User: How does a binder grip a site that offers mostly small or flexible nonpolar side chains, with charges alongside? The target is a YciI family protein from Alphaproteobacteria, and the design is an 83-residue minibinder.

Target: MFIILLKFADKAKAPSLMAGHNTWLQRGFEEGLLLLAGTVKPAAGGALIAHGATREAIEAFVAHDPFVAEGVVTAEILDITPARTDTRLAFLKD

Starting binder: SNEEDEALLFLDFLEELVEDAEDGEYSEKDFKKILKAIEAFIKQAKSPKVKRKLIEIYRRFLKLFPEYQRKRRKGSKEEHHHQ

Predicted structure:
């Protein structure tokens, strides 16, 4: 599974690119790649959870985010091997 | 995902952004881009509540960028031209 941290580098660019970023997010959910997207508190930024893809596929997906491509955010990709899960999330070990 | 929930999160982000701008965080070049983006969102907004909040934030940004406001005044009949 992957945790993707999107950390603001240039917040002022975000409003003009927000529509494209939201379309990119919607595609990630429609394709079954993303499980969660949310805001990181108290620091401004976002976090995504992805599953069922290779690291290379995740890197390619993240590179197409308009926020990443235009420098609104930087992306950090954490490749996690699930050791323990709640039973509702046991599928993450597959 | 709910369009209204996404719109409210975006408004919260814009509120933080305008507060940062009021504290001197951004340049005039940034203001021009932000103002144009907010204008587009106002035109596309379906919810009257979202639209009103966008307009309120837009006016706060205008206050910080007087040159953009001077250009906009050609279309405004506010206070001082005919009165």
């Amino acid at each position: 599974m992957f945790i993707i941290l999107l950390k603001f580098a240039d917040k002022a660019k975000a409003p003009s690119l927000m529509a494209g970023h939201n379309t990119w997010l919607q595609r990630g959910f429609e394709e079954g790649l993303l499980l969660l997207a949310g805001t990181v508190k108290p620091a401004a930024g976002g976090a995504l959870i992805a599953h069922g893809a290779t690291r290379e596929a995740i890197e390619a997906f993240v590179a197409h985010d308009p926020f990443v491509a235009e420098g609104v955010v930087t992306a950090e990709i954490l490749d996690i091997t699930p050791a323990r899960t709640d039973t509702r999330l046991a599928f993450l070990k597959d | 995902s709910n369009e209204e929930d996404e719109a409210l999160l975006f408004l919260d982000f814009l509120e933080e952004l305008v507060e940062d701008a009021e504290d001197g965080e951004y340049s005039e070049k940034d203001f021009k881009k932000i103002l144009k983006a907010i204008e587009a969102f106002i035109k596309q907004a379906k919810s009257p509540k979202v639209k009103r909040k966008l307009i309120e934030i837009y006016r706060r940004f205008l206050k910080l960028f007087p040159e953009y406001q001077r250009k906009r005044r050609k279309g405004s009949k506010e206070e001082h031209h005919h009165q």

Expert: Every structure and binding outcome here is predicted, not measured. The site is mainly a helical stretch of the target. From the binder's first helix, F10, F13, L14 and L17 cover a patch around target P15 and M18, while D20 forms a salt bridge with target K11. Binder Y26, D30 and I34 gather around target A12, and binder A37 and F41 lie further along the site.

User: Does D30E leave binding intact?

Expert: No, it impairs predicted binding. Binder D30, in the second helix, rests against target A12. Glutamate keeps the charge but adds a carbon, and the variant finds no reliable placement, so the extra length may fit poorly.

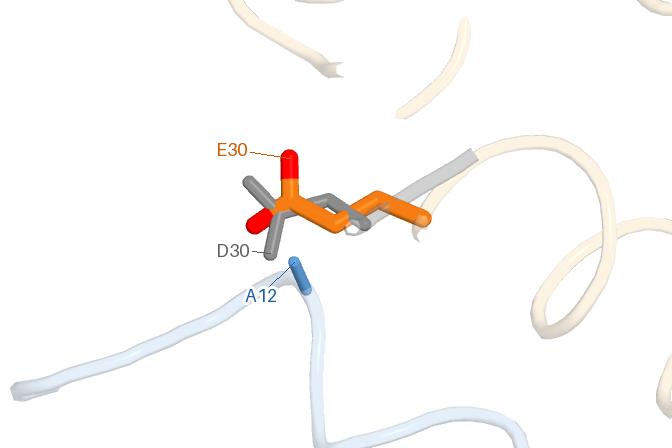
D30E beside target A12, with the old side chain gray, the new one orange and the target blue. In every panel, a dashed line is a polar contact in that particular model; the text follows the consensus of the predictions, so the two can differ.

User: How does I34S alter the way the binder recognises the target?

Expert: Predicted recognition worsens. Binder I34 gives target A12 a nonpolar surface to lean on. Small, polar serine probably cannot replace it, and no dependable complex emerges.

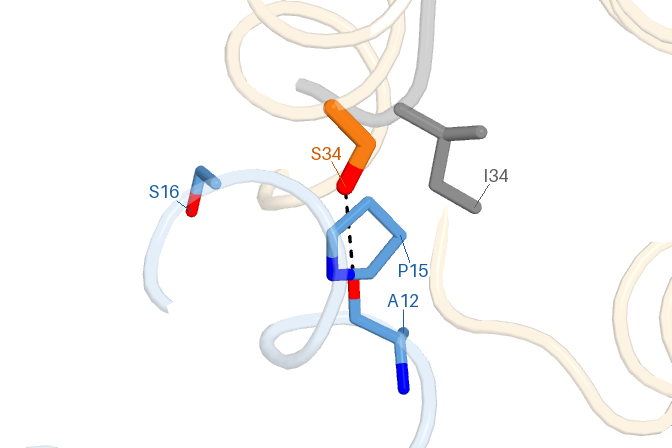
I34S with target A12, P15 and S16.

User: Do L17H and A37F make this a weaker binder?

Expert: Yes, far weaker in the prediction, with no trustworthy pose. Binder L17 contacts target K11 and P15, and binder A37 meets target P15 and S16. Histidine adds polarity and phenylalanine adds bulk, and either could spoil the fit around the proline.

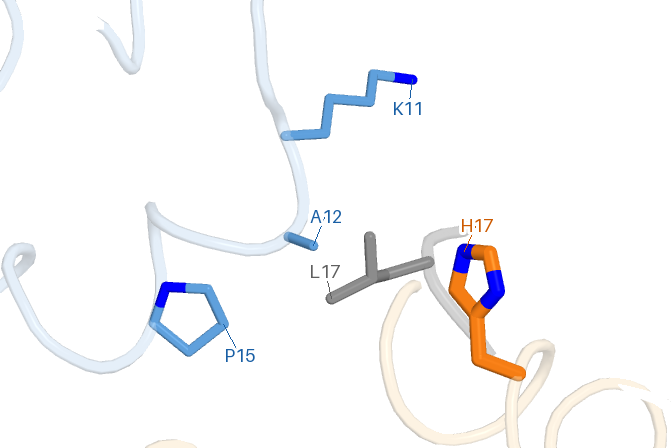
L17H, laid onto the earlier pose, with target K11, A12 and P15.

User: Does K33I disrupt association with the target?

Expert: No, modelled association is promoted, and this becomes the running best. In the second helix, K33 has no lasting target contact, whereas isoleucine grazes target A12, perhaps extending the nonpolar surface around it. The gain comes although binder D30 now sits near the similarly charged target D10.

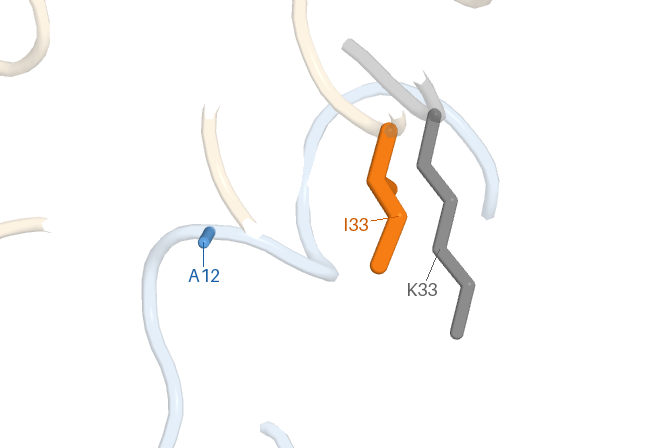
K33I beside target A12.

User: Do D12A and K53D leave binding intact?

Expert: No, predicted binding is severely impaired, and the binder's placement becomes uncertain. Neither D12, in its first helix, nor K53, in its third, steadily touches the target, so contacts don't explain this loss.

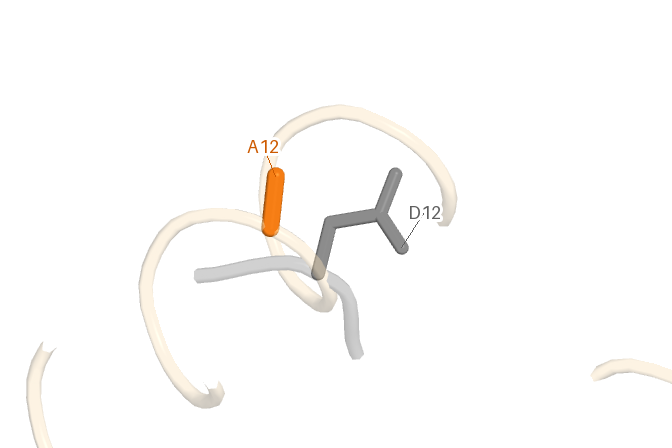
D12A, with no target residue close enough to draw.

User: How do I34P and F41A alter recognition?

Expert: Computed recognition worsens sharply, leaving no clear pose. In the running best, I34 touches target A12 and F41 touches target P15. Proline may distort the second helix, while alanine removes an aromatic ring, but this trial cannot separate their effects.

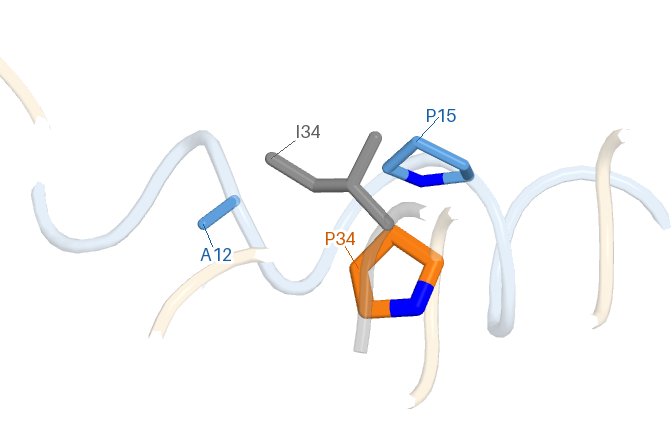
I34P, laid onto the earlier pose, with target A12 and P15.

User: Do F10W and L14P weaken the binder?

Expert: Yes, it is expected to be much weaker. Both original residues lie against target P15, and binder F10 also reaches target M18. The variant has no settled placement. Tryptophan could crowd the patch, or proline could break the first helix's backbone hydrogen bonding.

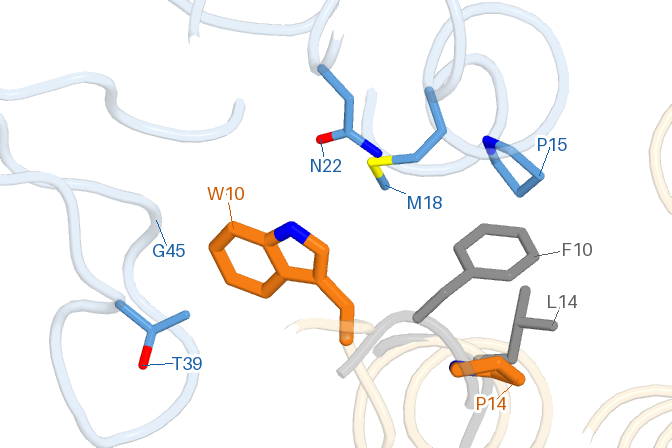
F10W and L14P, laid onto the earlier pose, with target residues including P15, M18 and N22.

User: Do F13Q and A37P disrupt association?

Expert: Yes, predicted association is badly disrupted, with no convincing complex. Binder F13 spans target F8, K11, A14, P15 and M18, a broad surface that polar glutamine probably covers poorly. Proline may also distort the second helix where it faces target P15 and S16, so neither mutation takes sole blame.

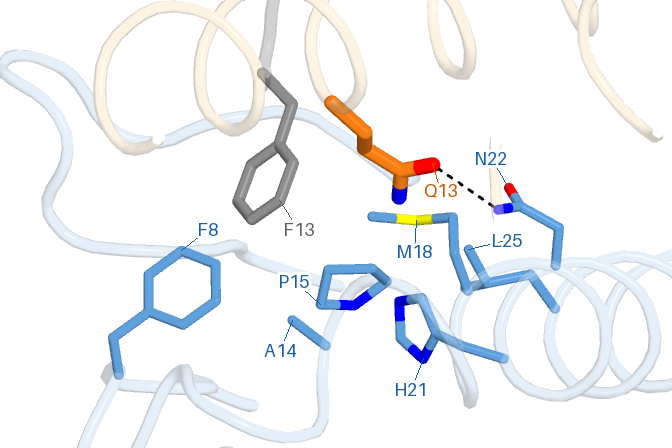
F13Q with target residues including F8, A14, P15 and M18.

User: Does binding stay intact with E16D and I34L?

Expert: No, modelled binding falls steeply, and no reliable pose remains. In the running best, E16 forms a salt bridge with target K11, which the shorter aspartate might not reach. Leucine branches differently from isoleucine and might fit target A12 less well. Both mutations preserve chemical character, which suggests that geometry matters.

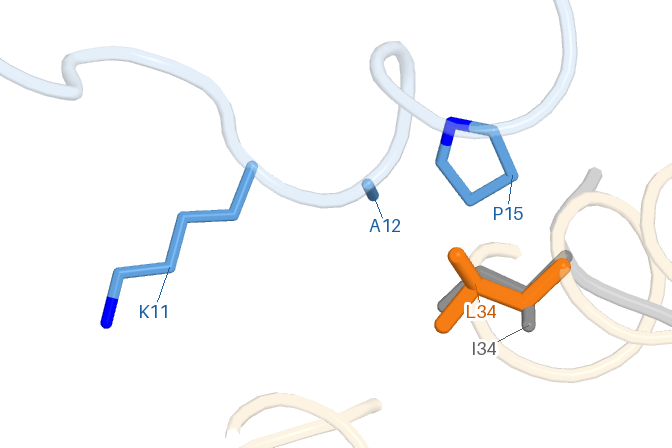
I34L with target K11, A12 and P15.

User: How do Y26F and E79H alter recognition?

Expert: Predicted recognition improves, and both join the running best. Binder loop residue 26 keeps its contact with target A12 while losing its hydroxyl, which may suit that nonpolar neighbour. Binder position 79, in the fifth helix, has no steady target contact before or after, though it could still contribute.

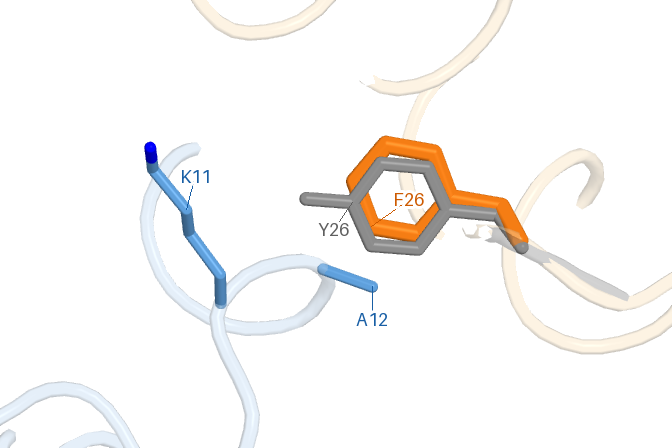
Y26F with target K11 and A12.

User: Do L9E and F41A make this a weaker binder?

Expert: No, a stronger one by prediction, and both are carried forward. Binder position 9 holds no target contact either way, and alanine at 41 gives up the contact with target P15, so contacts don't explain the gain. The ring appears dispensable here, making I34P the likelier culprit in the earlier pairing.

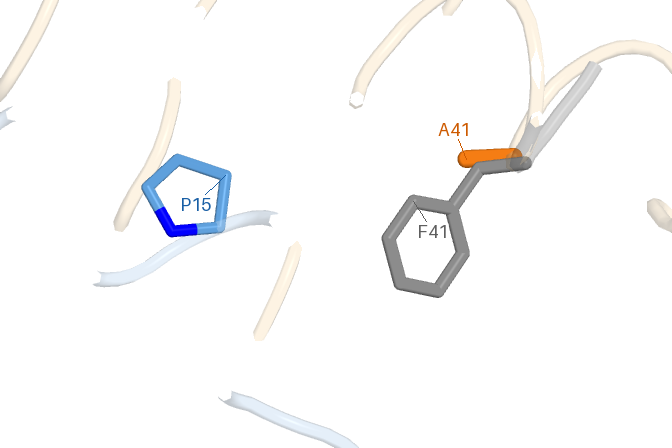
F41A beside target P15.

User: Do F10Y and E22K disrupt association?

Expert: Yes, computed association is strongly disrupted. Yet tyrosine still lies against target P15 and M18, and binder position 22 makes no steady target contact with either charge. The contacts leave the loss unexplained.

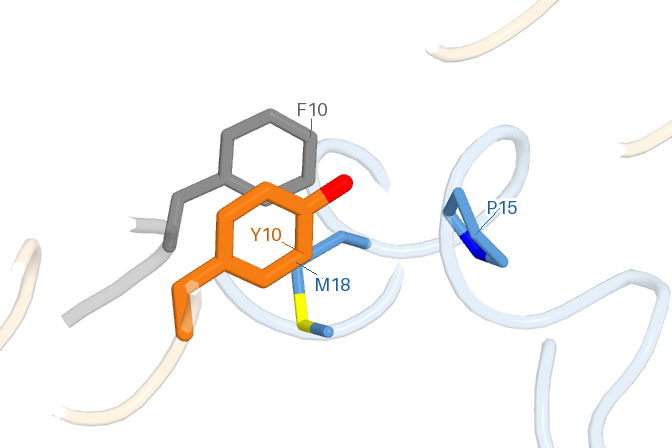
F10Y with target P15 and M18.

User: Do A40D and V50I leave binding intact?

Expert: Yes, predicted binding is essentially untouched. These positions, in the binder's second and third helices, form no lasting target contacts before or after. Neither mutation is kept.

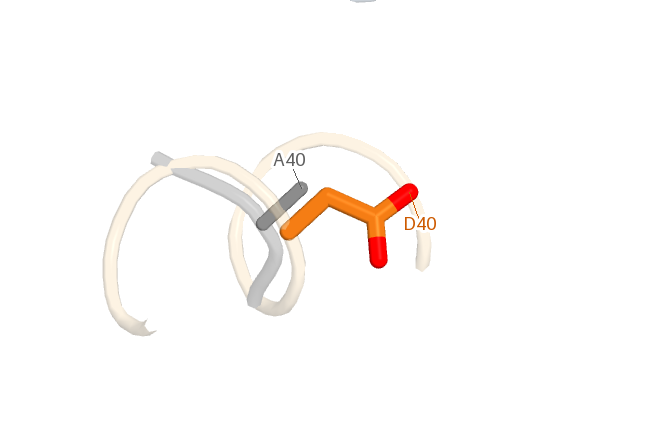
A40D, with no target residue close enough to draw.

User: How does F10Y alone alter recognition?

Expert: Modelled recognition is about the same, so the running best keeps phenylalanine. Tyrosine retains the contacts with target P15 and M18 and adds a hydrogen bond to that proline's backbone, perhaps only repaying the cost of taking its hydroxyl out of water. The earlier loss therefore seems to involve E22K, alone or in combination.

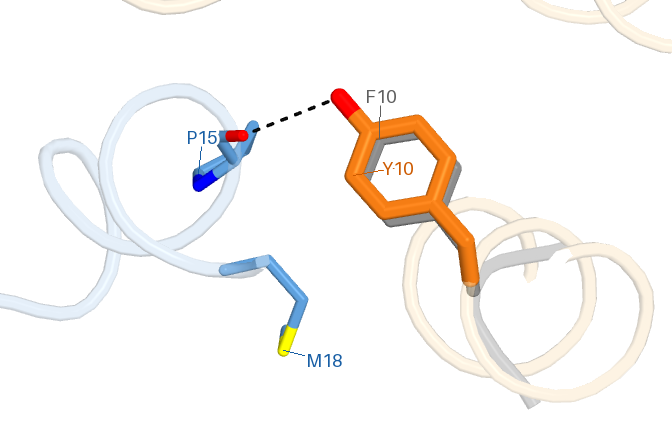
F10Y beside target P15 and M18.

User: Do L14I and I33V weaken the binder?

Expert: Yes, predicted binding is far weaker. Binder residue 14 still meets target P15, and residue 33 still brushes target A12 and K13, so the contacts offer no clear cause. Branching nearer the backbone at 14, or less nonpolar surface at 33, might loosen the fit.

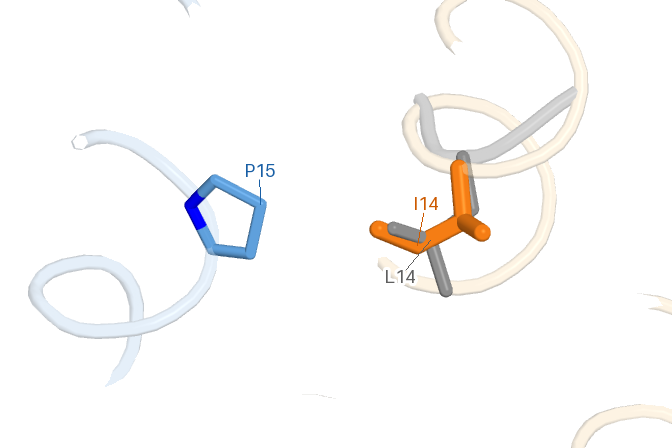
L14I beside target P15.

User: Do D30M and A37M disrupt association?

Expert: Yes, expected association is severely disrupted, with no credible pose. Methionine at binder position 30 removes the like charge near target D10, but puts a longer side chain by target A12. At 37, it may crowd target P15 and S16. Either could be responsible.

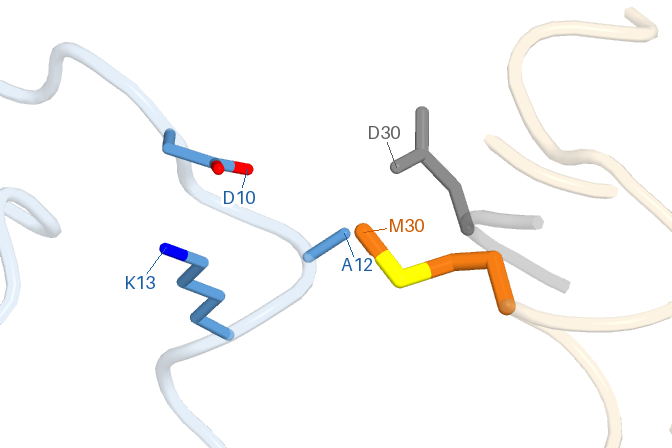
D30M, laid onto the earlier pose, with target D10, A12 and K13.

User: Which design is best overall, and what does this target want?

Expert: The best carries L9E, Y26F, K33I, F41A and E79H. It is predicted to bind far better than the start, with a confidently modelled interface.

Final binder: SNEEDEALEFLDFLEELVEDAEDGEFSEKDFKIILKAIEAAIKQAKSPKVKRKLIEIYRRFLKLFPEYQRKRRKGSKEHHHHQ

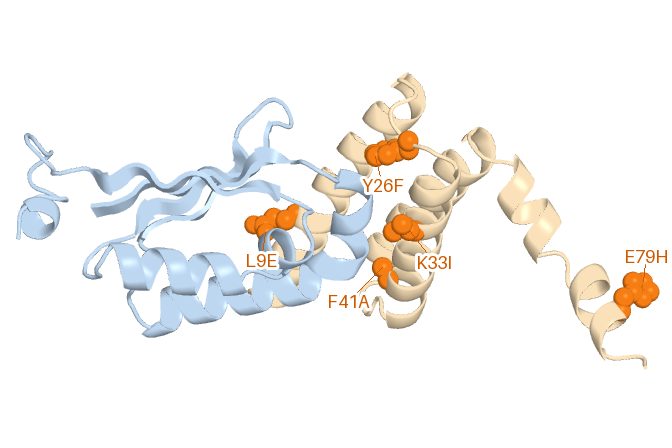
The final complex, with the target pale blue, the binder pale orange and side chains that differ from the start as orange spheres.

The predictions favor a closely fitted nonpolar face. Aromatic rings at binder positions 10 and 13 cover target P15 and M18, with leucines at 14 and 17 also meeting the proline, and binder D20 pairs with target K11. Around target A12, they favor binder F26, I33 and I34, along with the short D30 despite its neighbouring like charge. Binder position 37 seems best kept as alanine, although it only ever changes alongside another residue, and position 41 needs no ring.

They argue against serine at binder position 34 and glutamate at 30. Less directly, the paired mutations caution against prolines in the contacting helices, polar replacements at 13 or 17, bulk at 37, and treating similar aliphatic side chains as interchangeable. Even charge changes away from the contacts cannot be assumed harmless.